The target was an archaeal DsrE family protein, with the sequence: MAEDVLIVLNDAPYGTEKSYNGLRLAITLQARSNSVKVFLMADSVSCGLPKQETPPGYYNIGEMLERVLAKGGRVAACGSCMKARGLTVEGLVKGIEQGSMALLSEWTEKCGKIHSF

The starting antibody Fv (numbered sequentially along each chain, with H: marking heavy-chain residues, L: light-chain residues and no prefix those of the target) was: VH: DVQLQESGPSLVKPSQTLSLTCSVTGDSIEGFDLSWIRKFPGNRLEYMGFVYHDGETYYNPSLKSRISITRDTSKNQYYLDLNSVTTEDTATYYCANKDLDYWGQGTLVTVSA VL: DIVLTQSPATLSVTPGNSVSLSCRASQSIGKALHWYQQKSHESPRLLIKYADRSMSGIPSRFSGSGSGTDFTLSINSVETEDFGMYFCQQDFDLNPTFGGGTKLEIK

This is the structural model for those sequences.
């Protein structure tokens, strides 16, 4: 059965596997015909940076976000979290939206299942 | 750079197990996700399955009862076992990373009495 | 399974002319469609990822387009090195599938 699922990420990429596992869940849910929304908070806003390069065969957080978007998912990054880190939404992977507490609240109310990583 | 190379027997008899090795050179495989793909005579490609770096696997449903993909991180090697083969399993077998942008050279396996 | 239907099966072209190769998916796959080239005695080479994103080192004469069910690989001014097989591949679901291929050959 199709679900509308919200996944909130908090951790920086590559420091732990939390953002990786959150995106792995997102991609797996999409493959099972679920609608997915990913909200990047705190240090996880850097997951959205373009041109991330990892050793061949290792996972790539930027690539996983692009895959979520390519499969019709939505990705938003907290605006104040980006500003605090010197980032703008224009500097992130194309298709990532600027997020806010208002947007997170809306997604929280509308999604039937919520996971935080 | 990373290189992938398939190895194993070129001829297997029907009903036996086809066993192949993919050797990864250049990097350790503890973070490497790997796929197996085969190309039949007539240019049809079939995705067989993959293994995540943490060991979790996914197999093509058409092969699920016969396939096993494993790895040995101490040897930087991945293994494909395909049980109960028939002549329809004759193909060139490739290993590749999960995103299918790094491929081995391929190895032809013929299943024949 | 998501079926990818490639057409034409064989495409004969004089070098210098432009061609388009078609891939149609049996259901919507968003932009989760990728294009490969395979020349004789070589492994497949990824050309285009996510329908329209060219990989590093791929000549600019190759481009991709499409979304949903209909996808196109375009080759402007075909060169002799471009002859070979072209495959589309989807990874929208957990069971990736390939199209049957288009053979690009010299006319």
């Amino acid at each position: 059965m199709a679900e509308d699922v919200l996944i909130v990420l908090n951790d920086a990429p590559y420091g732990t596997e939390k953002s990786y596992n959150g995106l792995r869940l997102a991609i797996t849910l999409q493959a099972r015909s679920n609608s997915v929304k990913v909200f990047l908070m705190a240090d996880s806003v850097s997951c959205g940076l373009p041109k991330q390069e990892t050793p061949p065969g290792y996972y790539n957080i930027g690539e996983m976000l692009e895959r979520v978007l390519a499969k019709g998912g939505r990705v938003a990054a907290c605006g104040s979290c980006m500003k605090a880190r010197g980032l703008t939404v224009e500097g992130l992977v194309k298709g990532i939206e600027q997020g806010s507490m208002a947007l997170l609240s809306e997604w929280t109310e509308k999604c039937g299942k919520i996971h935080s990583f | 750079d990373v290189q992938l190379q398939e190895s194993g027997p070129s001829l297997v008899k029907p009903s036996q197990t086809l066993s192949l090795t993919c050797s990864v050179t250049g990097d350790s495989i503890e973070g490497f996700d790997l796929s197996w793909i085969r190309k039949f005579p007539g240019n049809r490609l079939e995705y067989m399955g993959f293994v995540y770096h943490d060991g979790e696997t996914y197999y093509n449903p058409s092969l699920k009862s016969r396939i096993s993909i494993t790895r040995d991180t101490s040897k930087n090697q991945y293994y494909l076992d395909l049980n109960s083969v028939t002549t329809e399993d004759t193909a060139t077998y490739y290993c590749a990373n999960k995103d299918l942008d790094y491929w081995g050279q391929g190895t032809l396996v013929t299943v024949s009495a | 399974d998501i079926v990818l239907t490639q057409s034409p099966a064989t495409l004969s072209v004089t070098p210098g002319n432009s061609v388009s190769l078609s891939c149609r998916a049996s259901q919507s796959i968003g932009k989760a469609l990728h294009w490969y080239q395979q020349k004789s005695h070589e492994s497949p080479r990824l050309l285009i990822k996510y329908a329209d994103r060219s990989m590093s080192g791929i000549p600019s004469r190759f481009s991709g387009s499409g979304s949903g069910t209909d996808f196109t690989l375009s080759i402007n001014s075909v060169e002799t090195e471009d002859f070979g097989m072209y495959f589309c591949q989807q990874d929208f679901d957990l069971n990736p599938t390939f199209g049957g291929g288009t053979k690009l050959e010299i006319k």

None of these binders was made or assayed, and all structures and binding effects are predictions.

The first step, L:K49D with L:Y50T, was likely a major setback. Framework residue L:Lys49 had formed a salt bridge with Glu63, while L:Tyr50 in CDR-L2 had hydrogen-bonded to that glutamate and lain against Arg67 and Ala70. The variant could not be placed reliably, perhaps because aspartate repelled Glu63 and threonine was too short to cover the helix. The starting sequence remained the working design.

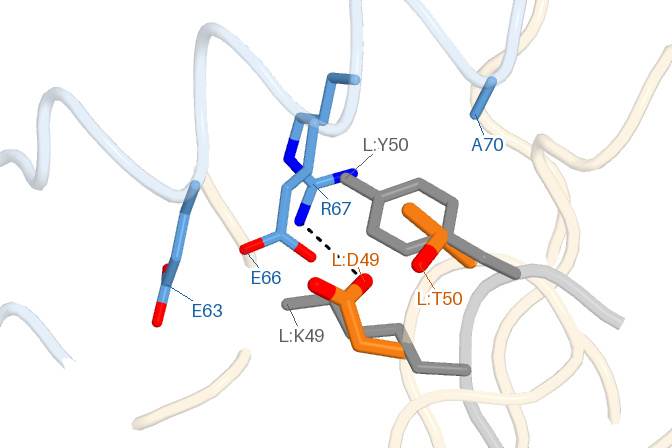
L:K49D and L:Y50T are shown with old side chains in gray, new ones in orange, and target residues Glu63, Glu66, Arg67 and Ala70 in blue. Dashes in these pictures mark polar contacts in a single prediction; only those that persist from model to model count as bonds in the text.

Computationally, the binder carrying H:D54E and L:D91Y bound far less favorably than the working design. The aspartates, in CDR-H2 and CDR-L3, had paired with Arg24 and Arg67, respectively. No dependable complex emerged, and the pair was dropped. Since glutamate preserved its charge, the bulky, neutral tyrosine was the more plausible cause.

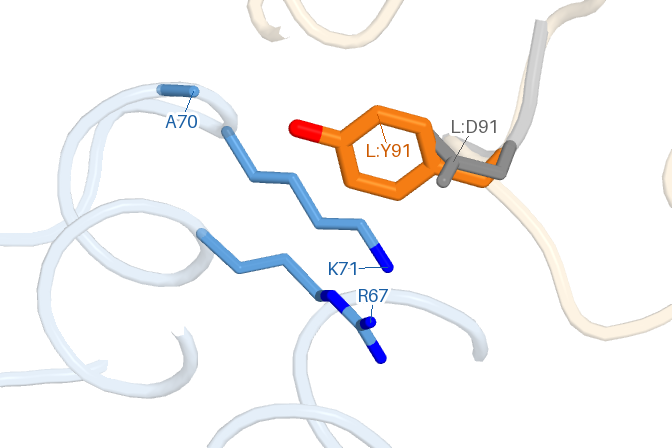
L:D91Y is shown with Arg67, Ala70 and Lys71.

For H:F32T with H:Y52E, the predicted binding verdict was strongly unfavorable. H:Phe32 in CDR-H1 had rested on the Pro56–Gly57 loop, and H:Tyr52 in CDR-H2 against Arg24. With both rings gone, the binding mode became uncertain, so neither substitution could be blamed individually, and neither was kept.

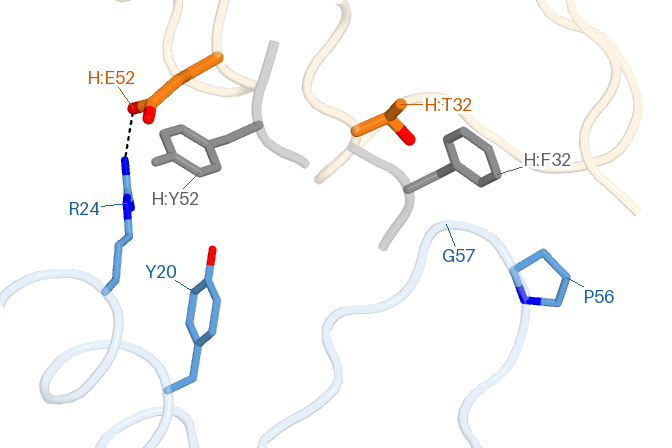
H:F32T and H:Y52E are shown with Tyr20, Arg24, Pro56 and Gly57.

The modelled interaction of the variant with H:G31F and L:F92M gained strength over the working design. Glycine had only grazed the target, whereas H:Phe31 reached from CDR-H1 to Glu17, Tyr58 and Tyr59. In CDR-L3, L:Met92 preserved both the backbone hydrogen bond and the packing with Lys71. L:Tyr50 gained contacts with Glu66 and Arg67, while H:His53 left Tyr59. The new aromatic packing probably contributed most, and both substitutions were carried forward.

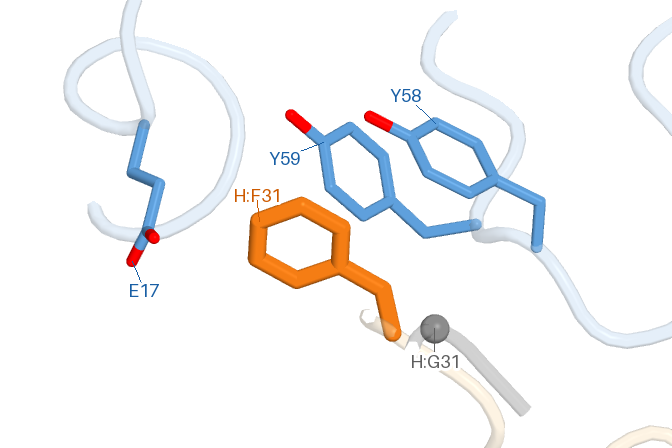
H:G31F is shown with Glu17, Tyr58 and Tyr59.

Checked in silico, H:F32Y with L:M92Y looked like a severe downgrade. H:Tyr32 added a hydrogen bond to the Pro56 backbone and widened its contact from Gly57 to Pro56 and Tyr58, while L:Tyr92 held Lys71 as methionine had. These contacts did not explain the loss, and the pair was discarded.

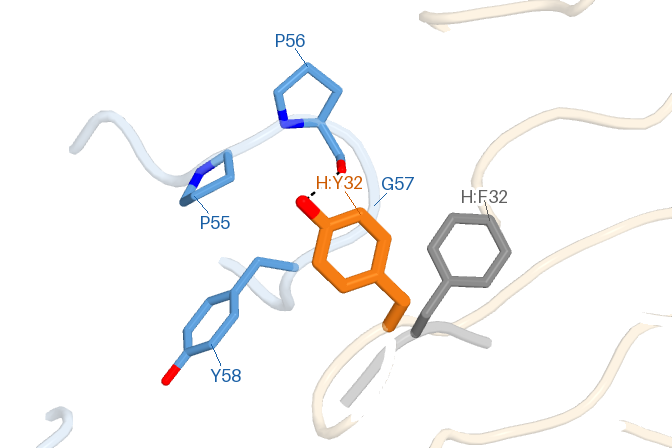
H:F32Y is shown with the loop from Pro55 to Tyr58.

L:G30Y with L:D52S was likely an improvement. In CDR-L1, a glycine that had merely brushed Ala70 gave way to a ring lying against Lys71 and Gly72, a suitable cover for lysine's long aliphatic stem. Position L:52 in CDR-L2 made no persistent contact in either form, although neighboring L:Arg53 now packed against Glu66. The tyrosine seemed the likelier contributor, and both entered the working design.

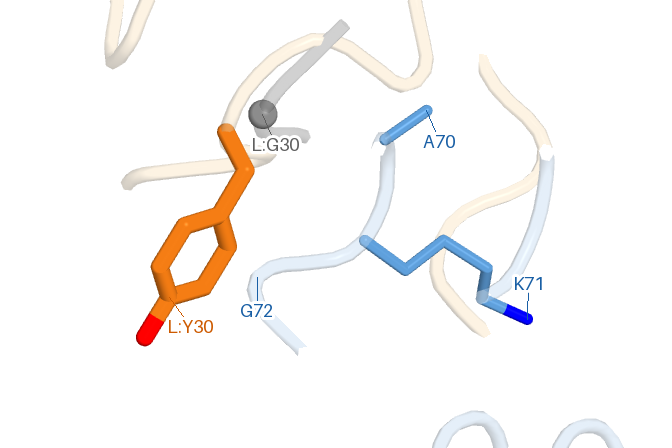
L:G30Y is shown with Ala70, Lys71 and Gly72.

In the calculations, the binder carrying H:F32H and L:K49R bound less favorably than the working design. Histidine stayed on Gly57 and hydrogen-bonded to the Pro56 backbone, but H:Phe31 lost Glu17 and Tyr59. L:Arg49 lacked lysine's salt bridge to Glu63 yet remained near the positive Arg67, apparently keeping the repulsion without the attraction. Both were set aside.

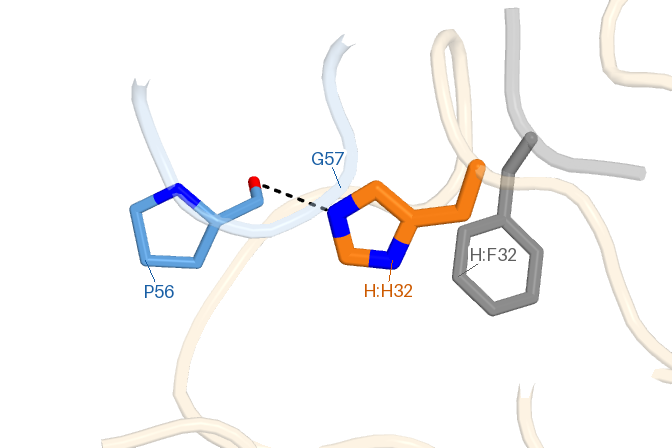
H:F32H is shown with Pro56 and Gly57.

For H:F32H with H:D54I, the computed verdict was neutral. Histidine touched Gly57 and Tyr58, and isoleucine replaced the salt bridge to Arg24 with nonpolar packing. New hydrogen bonds from H:Phe31 to Tyr59 and from H:Asp33 to Tyr20 and Gly57 may have compensated. The working design stood, but the charge at H:54 appeared dispensable here.

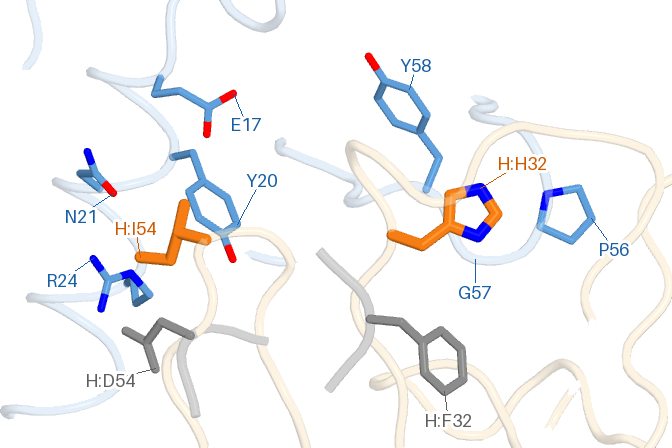
H:F32H and H:D54I are shown with Tyr20, Arg24, Gly57, Tyr58 and nearby target residues.

The interaction predicted for H:I29L with L:L94N was stronger than that of the working design. H:Leu29 in CDR-H1 came just within reach of Gly57, while L:Asn94 in CDR-L3 largely gave up leucine's contact with Ala31. H:Glu56 regained a salt bridge to Arg24. These small changes offered no clear explanation, but both substitutions were retained.

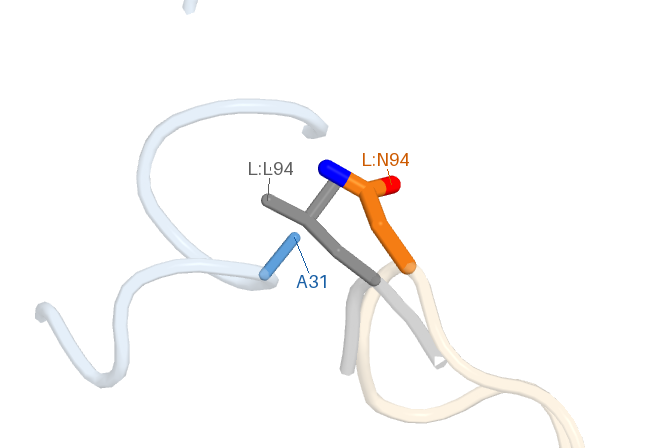
L:L94N is shown with Ala31.

Examined in silico, L:Y30K with L:R53K looked like a wash. L:Lys30 still lay against Lys71 but no longer Gly72, and L:Lys53 kept the salt bridge to Glu66 without arginine's additional packing. The retained contacts apparently sufficed, and the working design was unchanged.

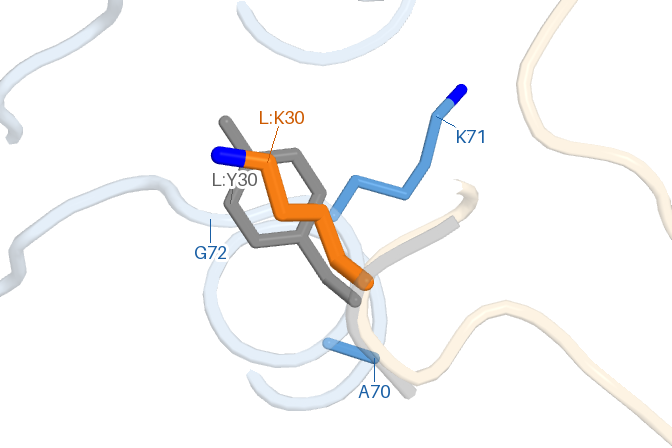
L:Y30K is shown with Ala70, Lys71 and Gly72.

H:Y52N with H:Y102M likely made little difference. Asparagine lost the ring's contact with Arg24, and the H:Glu56 salt bridge disappeared, although H:His53 now leaned against that arginine. In CDR-H3, position H:102 exchanged a marginal contact with Pro56 for one with Gly57. Neither tyrosine seemed essential, but the pair was not adopted.

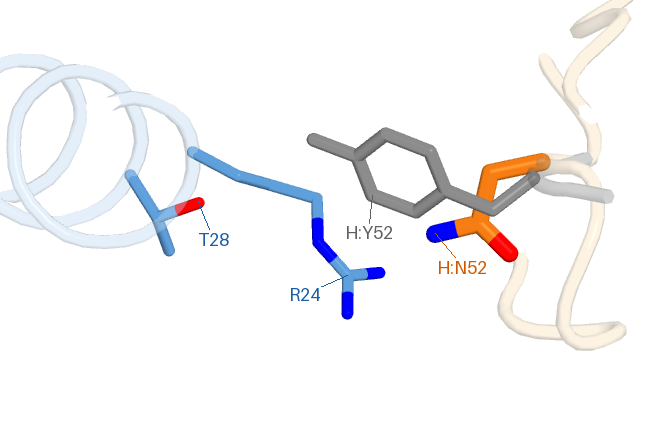
H:Y52N is shown with Arg24 and Thr28.

Computationally, the binder carrying H:F31I and H:F32L bound much less favorably than the working design. Isoleucine lost the ring's contacts with Glu17, Tyr20, Tyr58 and Tyr59, and leucine scarcely reached Gly57, losing the backbone hydrogen bond that H:Phe32 had by then acquired. H:Ser28 stopped packing against Pro55 and Tyr58, and the L:Asp91 salt bridge to Arg67 broke. Hydrophobicity alone apparently could not replace flat rings here, so both phenylalanines stayed.

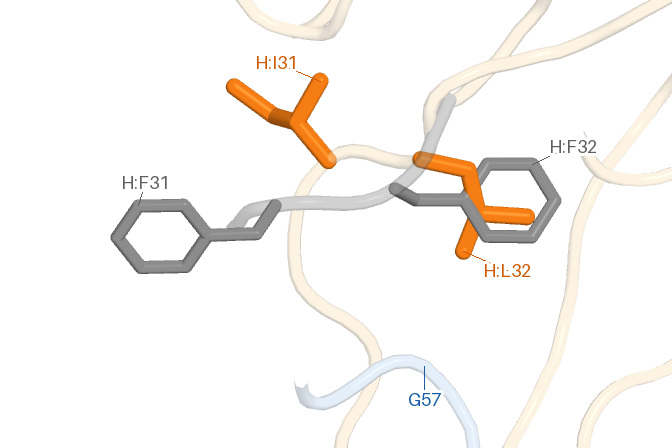
H:F31I and H:F32L are shown with Gly57, with the old binder superimposed on the new pose.

For H:F32Y with H:H53N, the predicted verdict was unfavorable. Tyrosine still touched Gly57 but lacked the backbone hydrogen bond, and asparagine in CDR-H2 traded histidine's packing against Tyr20 for a hydrogen bond. Either change might have been responsible, although both variants containing H:Tyr32 had now fared poorly. The pair was rejected.

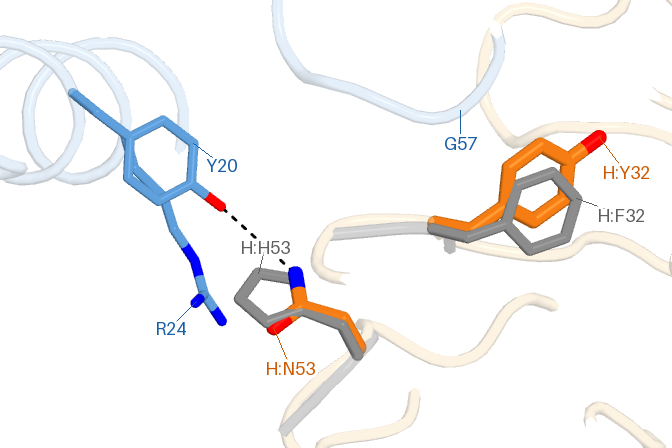
H:F32Y and H:H53N are shown with Tyr20, Arg24 and Gly57.

The modelled interaction of the variant with H:S28K and H:D54E roughly matched that of the working design. Lysine in CDR-H1 remained against Pro55 and Tyr58 but lost the backbone hydrogen bond to Tyr58. H:Glu54 maintained the salt bridge to Arg24, while H:Glu56 lost its own. Neither substitution was kept, but this tolerance of H:D54E further implicated L:D91Y in the second step.

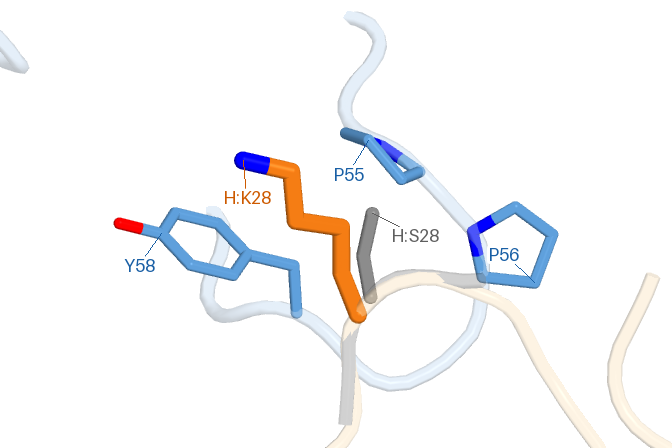
H:S28K is shown with Pro55, Pro56 and Tyr58.

Assessed in silico, L:D91S with L:M92L looked like a large downgrade. Serine could not form the salt bridge to Arg67, which now also had the positive H:Lys98 nearby. Leucine touched Lys71 without the backbone hydrogen bond, and L:Tyr50 lost its hold on Glu63. Together with the L:D91Y result, this suggested that Arg67 needed an acidic partner at L:91. The working design was retained.

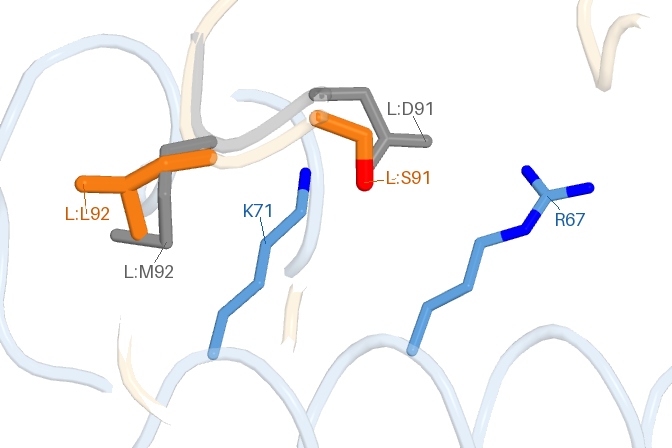
L:D91S and L:M92L are shown with Arg67 and Lys71.

L:Y30G with L:M92Q was likely a setback. Returning to glycine removed the packing against Lys71 and Gly72, whereas glutamine preserved methionine's contacts with Lys71. L:Asp93 also lost contact with Ala31. The result supported, without isolating, the value of a long or large side chain at L:30, and the pair was discarded.

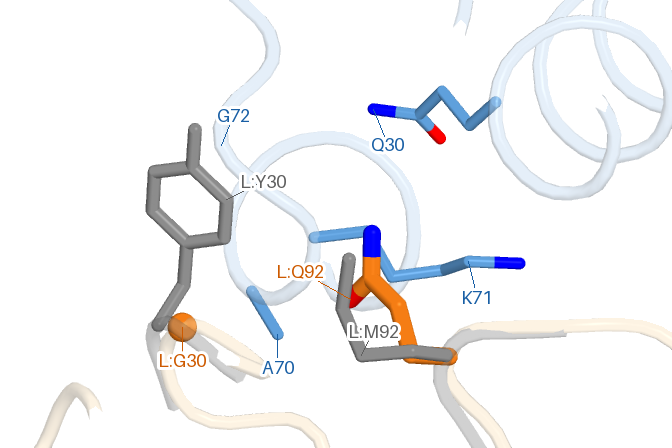
L:Y30G and L:M92Q are shown with Gln30, Ala70, Lys71 and Gly72.

The best design overall therefore came from the ninth step and carried H:I29L, H:G31F, L:G30Y, L:D52S, L:F92M and L:L94N. It was predicted to bind far better than the starting antibody, through a confidently modelled interface. Its sequence was: VH: DVQLQESGPSLVKPSQTLSLTCSVTGDSLEFFDLSWIRKFPGNRLEYMGFVYHDGETYYNPSLKSRISITRDTSKNQYYLDLNSVTTEDTATYYCANKDLDYWGQGTLVTVSA VL: DIVLTQSPATLSVTPGNSVSLSCRASQSIYKALHWYQQKSHESPRLLIKYASRSMSGIPSRFSGSGSGTDFTLSINSVETEDFGMYFCQQDMDNNPTFGGGTKLEIK

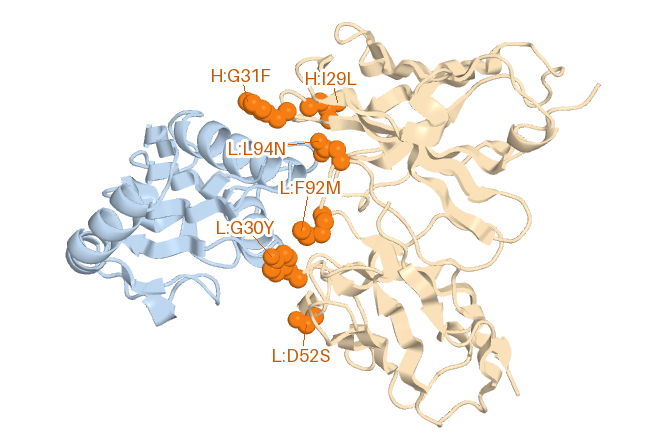
The final complex is shown with the target in pale blue, the binder in pale orange, and side chains differing from the start as orange spheres.

Although every substitution was made as part of a pair, the predictions pointed to two main regions. Against the target's Pro55–Tyr59 loop and nearby Glu17 and Tyr20, they favored phenylalanine at H:31 and H:32. Along the helix from Glu63 to Lys71, they favored L:Lys49 and L:Tyr50 at Glu63, a positive side chain at L:53 for Glu66, and aspartate at L:91 for Arg67. Around Lys71, they favored tyrosine or lysine at L:30 and methionine at L:92. The contacts with Arg24 were more forgiving, accepting either acid or isoleucine at H:54 and asparagine at H:52. The predictions argued against removing the charge at L:91, replacing L:Lys49 and L:Tyr50, exchanging the CDR-H1 rings for branched side chains, placing tyrosine at H:32, or leaving glycine at H:31 and L:30, where a larger residue could reach the target.